# Designing a minibinder for an actinomycete oxidoreductase domain

The target was an oxidoreductase FAD/NAD(P)-binding domain-containing protein from Actinomycetes.

Target sequence: MADELPSGAEVEVRGPLGNWFVWRSEQTEPVLLVAGGSGFVPLAAMIRAHREAASRSPFHLLYSVRTPDDVWYRDHLADGDSCLDVRIVYTRQAPPGSTRAPGRLTPDDLDASAAGLQPNSPIYVCGPTGFVESAGDLLLDLGRDPATIRTERFG

Starting binder: DLEAIYQRLLAIAREVAGDDTVEPSEFFENDEGVLLIVEKDRNEYLVLMDPDGDVFVWEVVYR

This is the structural model for those sequences.
């Protein structure tokens, strides 16, 4: 792991298709992270950078995964970070007591996680190609500016 | 075989980091894949093998 980031630090997550996610610790606008399955792995690096910088920028994570057992980094997501809002949705099996039926991402899921974003809020989407295409389409249908949406895919 | 996967991912990580002496800082396995992470200077290299056996690399650069 890198040492604690100083104020004004920048992190770049460079993906296999040549796209990059860039975040700077002085940014104050809310950020949305949309993860499908193992696509959470590079987005978790952004969350670590946010924590290490002690940033006050609101981070919202919408994390789609098959079952609770498939969640990457579960313990780190449960740390009670006041600037990180985590929403995990399940496509095959949800935990007991869940009110959301298992299934793929819906417009309601994205709308709930996008609540409180600003027009210029960056949105980072990472996952299998089908997930990224679907999430991207849903974000555009919700009126998000394409210029704010960054994607990285695999598969 | 998990040991073979480990050695393959480590070799890839060392190649992309440009340093054949780095050791893994993290190694995870679940049904979504196998992840190996190395650190070199202020950079992290995240090497993921998906269930189909395809390998993907992310480079995390701190400034």
């Amino acid at each position: 792991m890198a040492d604690e980031l100083p104020s004004g630090a920048e992190v770049e997550v460079r993906g296999p298709l040549g796209n990059w996610f860039v975040w700077r610790s002085e940014q104050t606008e809310p950020v949305l992270l949309v993860a499908g399955g193992s696509g959470f792995v590079p987005l978790a690096a952004m969350i670590r950078a946010h924590r290490e910088a002690a940033s006050r920028s609101p981070f919202h994570l919408l994390y789609s995964v098959r079952t609770p057992d498939d969640v990457w980094y579960r313990d780190h997501l449960a740390d009670g970070d006041s600037c990180l809002d985590v929403r995990i949705v399940y496509t095959r099996q949800a935990p007991p007591g869940s009110t959301r039926a298992p299934g793929r991402l819906t417009p309601d899921d994205l709308d709930a996680s996008a609540a409180g974003l600003q027009p210029n809020s960056p949105i980072y989407v990472c996952g299998p190609t089908g997930f990224v295409e679907s999430a991207g389409d849903l974000l555009l249908d919700l009126g998000r500016d394409p210029a704010t949406i960054r994607t990285e895919r695999f598969g | 075989d998990l040991e073979a996967i480990y050695q393959r991912l480590l070799a890839i990580a060392r190649e992309v980091a440009g340093d054949d002496t780095v050791e893994p800082s993290e190694f995870f396995e679940n049904d979504e894949g196998v992840l190996l992470i190395v650190e070199k200077d202020r950079n992290e290299y995240l090497v993921l093998m998906d269930p189909d056996g395809d390998v993907f690399v992310w480079e995390v650069v701190y400034r």

Every structure and binding effect here came from computation, and none was measured.

## The paired strands and the rim

Let's begin with E39D/E59A. Binder E39 hydrogen-bonded to the backbone of target M1, while E59 paired its backbone with target R14 and formed a salt bridge to it. Predicted affinity was far lower, and the model could not place the mutant reliably. That left no contacts to explain the loss or divide the blame.

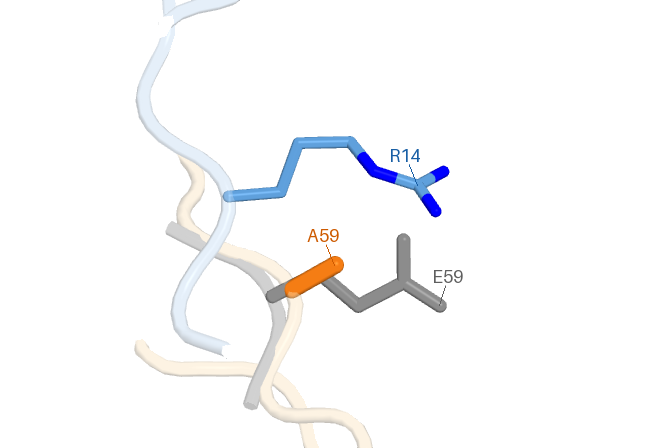
E59A beside target R14, with the old side chain in gray, the new one in orange and target residues in blue. The close-ups each come from a single predicted structure, whose polar contacts are dashed; a bond that most other predictions lack is treated as absent in the text.

E39P, again made on the starting binder, removed the side chain that reached target M1. Predicted affinity hardly moved. Proline found no lasting partner, so that hydrogen bond was probably dispensable.

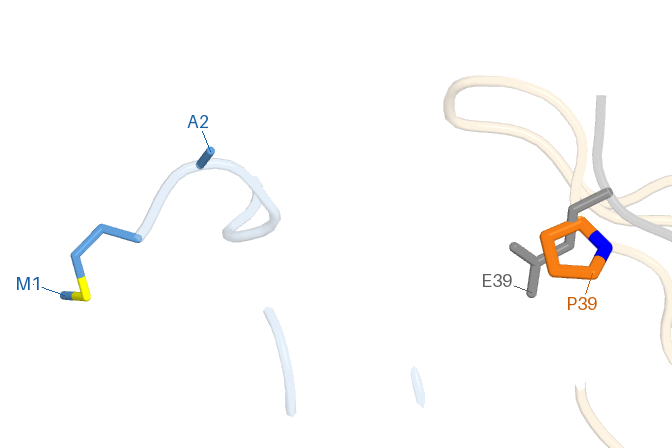
E39P with target M1 and A2.

In E44N/V61L, binder E44 had formed a salt bridge with target R48, and V61 had paired with the backbone of target E12 while resting against R14. The mutant was expected to bind about as well as the start. N44 lost touch with the target, and the bridge from binder E59 to R14 disappeared. L61 kept the backbone bond and reached target W20, which may have compensated.

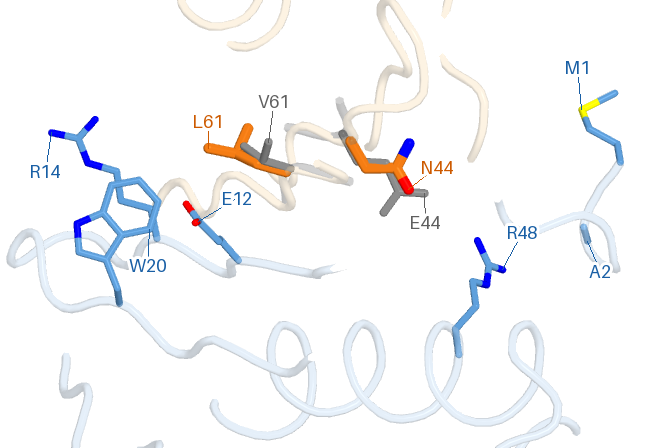
E44N/V61L with target M1, A2, E12, R14, W20 and R48.

N30V/G33F/V61D altered that same valine, along with binder N30, which lay against target W72, and G33, which only grazed it. This was expected to hurt badly, and no dependable pose emerged. Aspartate favors strands poorly and would sit near acidic target E12, but either of the other changes could have been responsible.

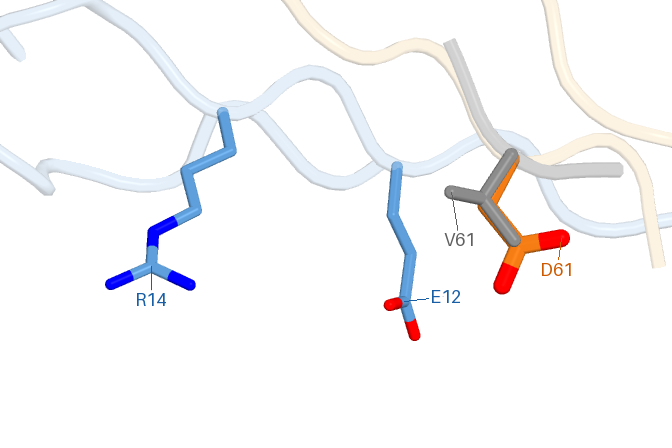
V61D with target E12 and R14.

## Around the target's acidic and aromatic patch

Next came D31Y/L35I/E59I. Binder D31 sat near the like charge of target D70, L35 touched target V41, W72 and Y73, and E59 bridged to R14. Predicted affinity was essentially unchanged. Y31 lay against target R66 and D70, I35 shifted to S38, and I59 kept only its backbone bond. Binder N30 and E32 gained hydrogen bonds to S38, but E32 lost its bridge to R66, so gains and losses may have cancelled.

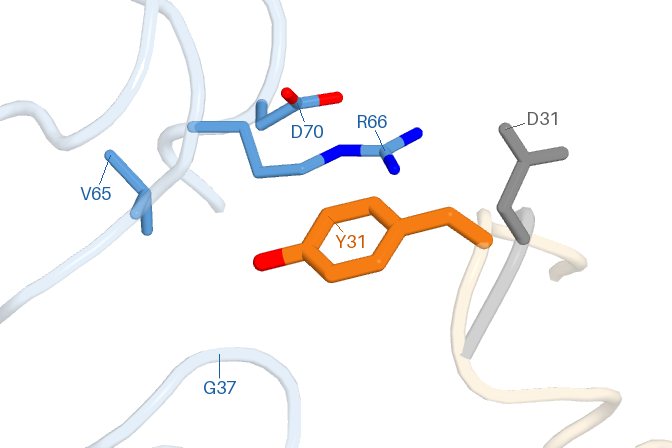
D31Y with target G37, V65, R66 and D70, the old binder laid onto the new pose.

D31P/E39R also replaced the aspartate facing target D70, together with the glutamate that reached target M1. Predicted affinity was higher, and this mutant became the running best. Binder P31 and N30 both settled against D70, whereas R39 landed near the like charge of target R48. Relief of repulsion and a stiffer loop made proline the plausible contributor, although it was never tested alone.

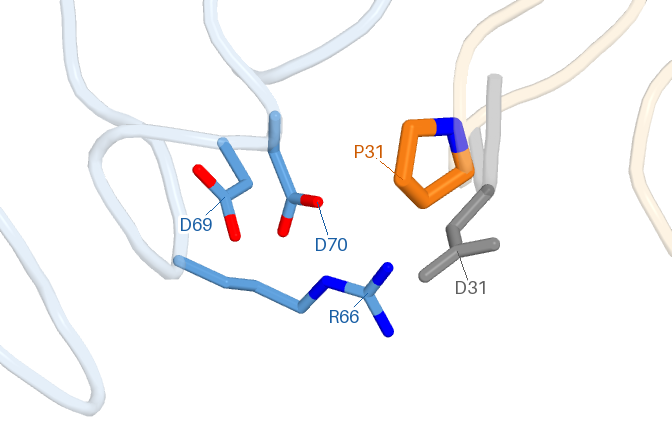
D31P with target R66, D69 and D70.

On that background, F28L shrank a binder side chain that touched target W72 and Y73. The change was expected to help, and it was carried forward. Leucine kept only Y73, but binder E26 gained a hydrogen bond to that tyrosine and binder W58 reached target V41. Perhaps the smaller residue let its neighbors seat more closely.

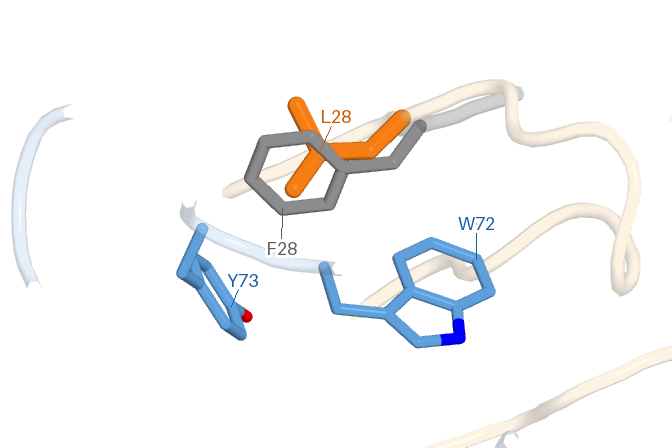
F28L with target W72 and Y73.

E32W replaced a binder glutamate that formed a salt bridge with target R66 and lay against D70 and W72, despite sharing the charge of D70. Predicted affinity fell steeply. Tryptophan touched only R66, and binder P31 lost contact with D70. The bulky ring seemed to sacrifice both the charge pairing and the loop's fit.

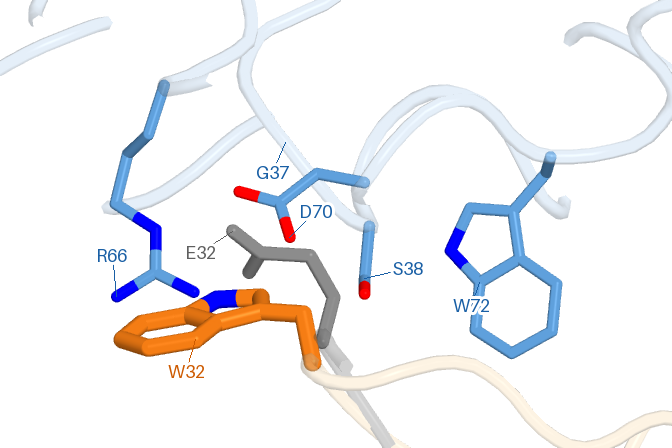
E32W with target G37, S38, R66, D70 and W72.

G33Y/V61Y put tyrosines where the binder's glycine had skimmed target W72 and its valine had met E12 and R14. The pair was expected to hurt. Y33 reached target S38, W72 and F154, and Y61 reached W20 with its backbone bond intact. Yet binder E32 slipped off target D70, and W58 off V41. The added rings may have displaced better contacts.

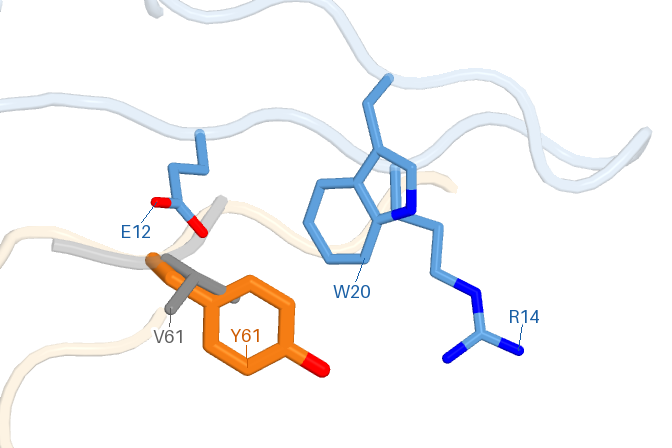
V61Y with target E12, R14 and W20.

E26W/P31N/L46V changed the binder's hydrogen-bond partner for target Y73, its proline against D69 and D70, and a leucine on V41. Predicted affinity was much lower. W26 touched target Y73 and H76, and N31 hydrogen-bonded to R66 and D70, but V46 scarcely reached V41. A looser loop or thinner hydrophobic contact could have outweighed the new bonds.

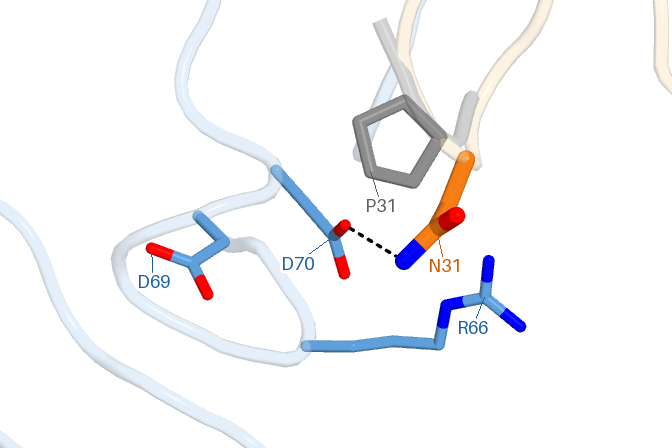
P31N with target R66, D69 and D70.

## An outlying loop and the edge strand

V22A trimmed a binder loop residue with no regular target partner. It made no appreciable difference to predicted affinity. Alanine also stayed clear of the target, as one would expect away from the interface.

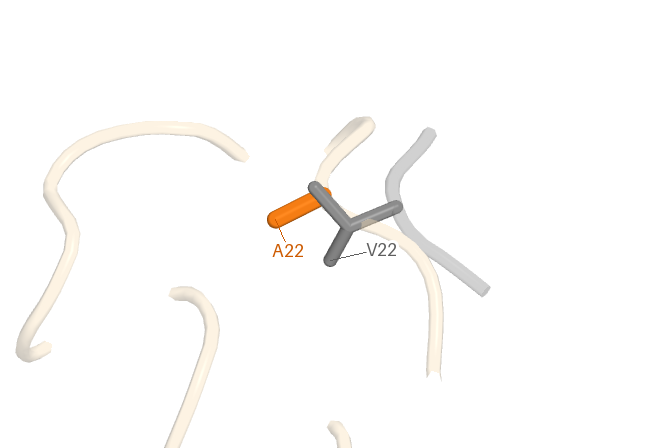
V22A, with no target residue close enough to be drawn.

E59I, now on its own, removed the binder's salt bridge to target R14. Predicted affinity held level. Isoleucine retained the backbone hydrogen bond, which suggested that strand pairing mattered more here than the charge.

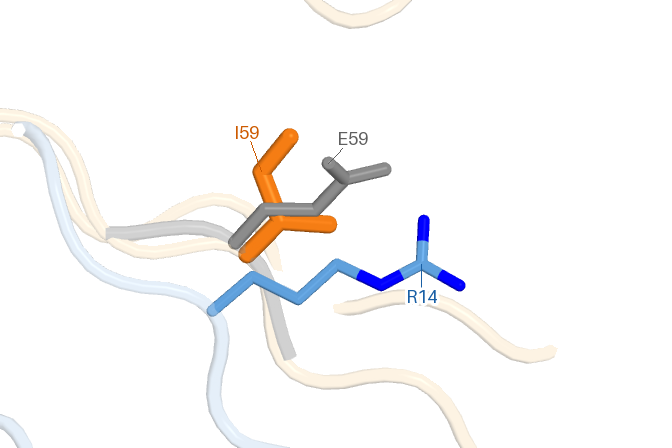
E59I with target R14.

V61T added a hydroxyl at the binder position that paired with target E12 and leaned on R14. It was expected neither to help nor to hurt, so the running best stayed. Threonine lost R14 but kept the backbone bond. Like valine, it is branched near the backbone, which probably suited the strand.

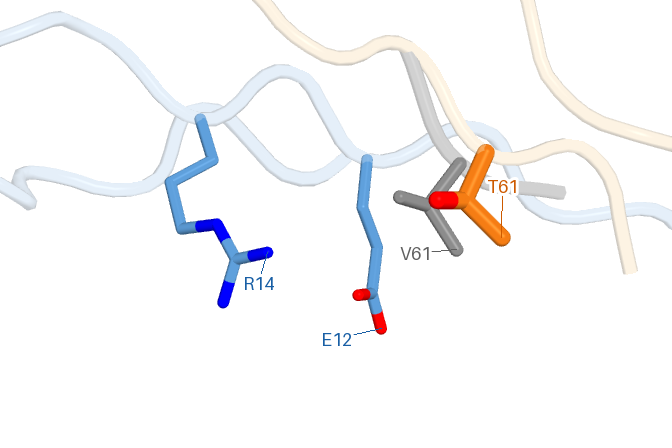
V61T with target E12 and R14.

## The target's helix and the flanks of the sheet

In R39Q/R42Q/L46F, binder R39 had been near target R48, R42 had no consistent partner, and L46 touched target V41. Predicted affinity went down. Q39 hydrogen-bonded to the backbone of target M1, and Q42 remained unengaged. F46 still met V41, but binder W58 no longer did, hinting that the larger ring crowded this spot.

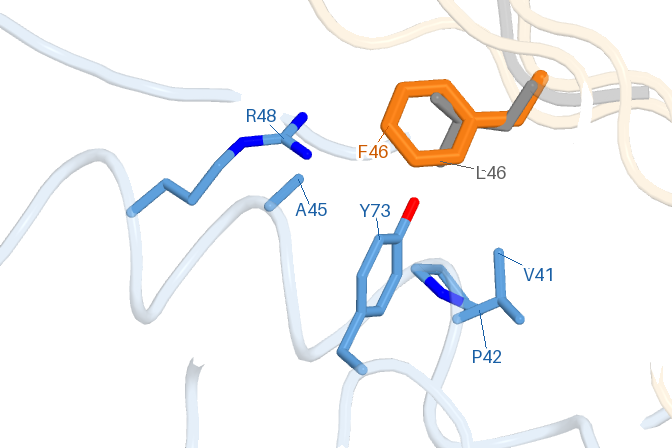
L46F with target V41, P42, A45, R48 and Y73.

L46F/V61T/R63K combined the leucine on target V41 and the valine beside E12 with binder R63, which paired with the backbone of target E10 and bridged to both E10 and E12. This combination was expected to hurt. F46 touched target V41 and A45, and binder W58 again lost V41. T61 and K63 kept their backbone bonds, but K63 bridged only to E12. Since V61T alone had been neutral, suspicion fell on the phenylalanine, the lysine or both.

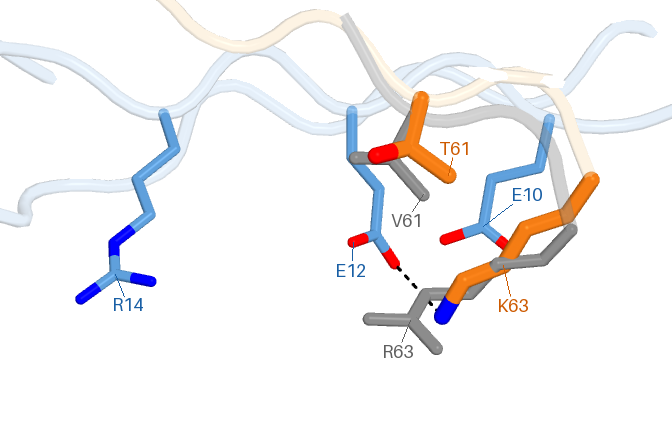
R63K and V61T with target E10, E12 and R14.

N30D/L48M/E59K altered binder N30, which hydrogen-bonded to the backbone of target D70 and touched W72, L48, which also touched W72, and E59, the partner of R14. Predicted affinity was far below that of the running best. D30 traded its bond to D70 for one to W72, M48 moved to target S38, and K59 kept only the backbone pairing. An acid near target D69 and D70 and a base near R14 could each have been repelled, a different matter from simply removing a charge.

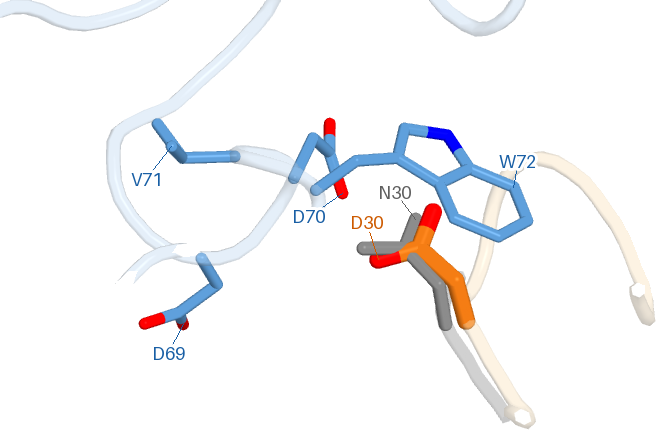
N30D with target D69, D70, V71 and W72.

D41G/F56V/V61T changed binder D41, which had no stable contact, F56, which touched target F154, and the valine beside E12 and R14. Predicted affinity rose, making this the running best. G41 brushed target L5, V56 met P16, T61 kept its backbone bond, and binder L46 gained target P42. Given the neutral result for V61T alone, the gain probably involved a more accommodating loop at 41 or a smaller strand residue at 56, though the two were never separated.

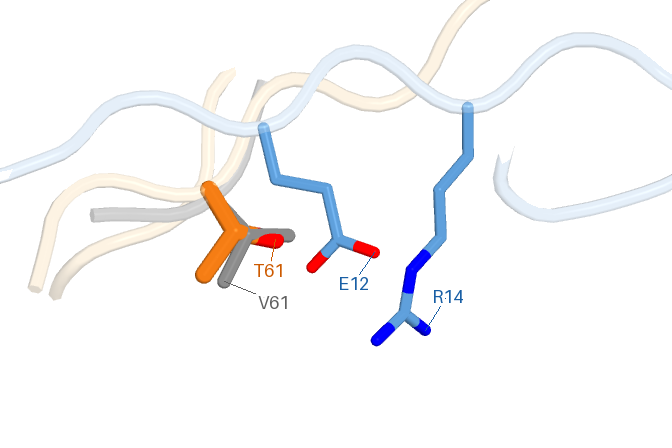
V61T with target E12 and R14.

## The whole interface

That last mutant was the overall best, carrying F28L/D31P/E39R/D41G/F56V/V61T. Its predicted affinity was far higher than the starting binder's, and its interface was modelled with confidence.

Final binder: DLEAIYQRLLAIAREVAGDDTVEPSEFLENPEGVLLIVRKGRNEYLVLMDPDGDVVVWEVTYR

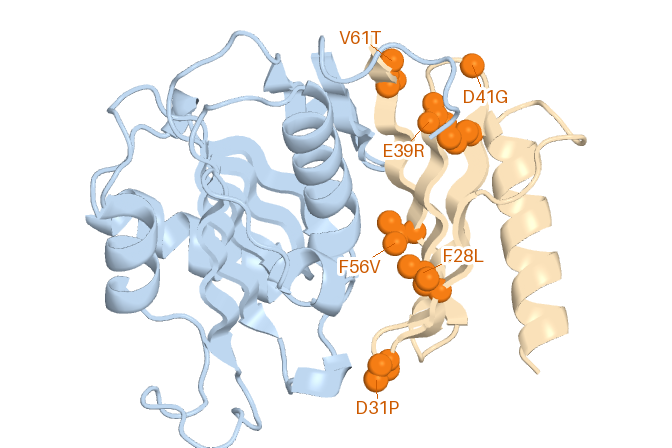
The final complex, with the target in pale blue, the binder in pale orange and side chains that differ from the start as orange spheres.

So what did this target want? The predictions favored an edge strand in which binder positions 59, 61 and 63 paired with the backbones of target R14, E12 and E10. Glutamate or isoleucine served at 59, and valine or threonine at 61, while arginine at 63 bridged to both target glutamates.

Beside that strand, the favored design covered target V11, V13, P16, V41, P42, A45 and F154 with hydrophobic binder residues L46, V56, W58, V60 and Y62. Of these, 58, 60 and 62 were never varied, so their role rested on contacts alone.

Around target W72 and Y73, the predictions preferred leucine to phenylalanine at binder position 28, with L35 and L48 alongside and E26 supplying a hydrogen bond. Facing target D69 and D70, they favored uncharged N30 and P31, followed by E32 to pair with target R66.

The clearest thing to avoid was tryptophan at binder position 32. More tentatively, because they came with other changes, the predictions disfavored aromatic rings at 33 and 46, shortening L46, and like charges facing the target at 30, 59 and 61. Overall, they favored intact strand pairing and a close fit over added bulk.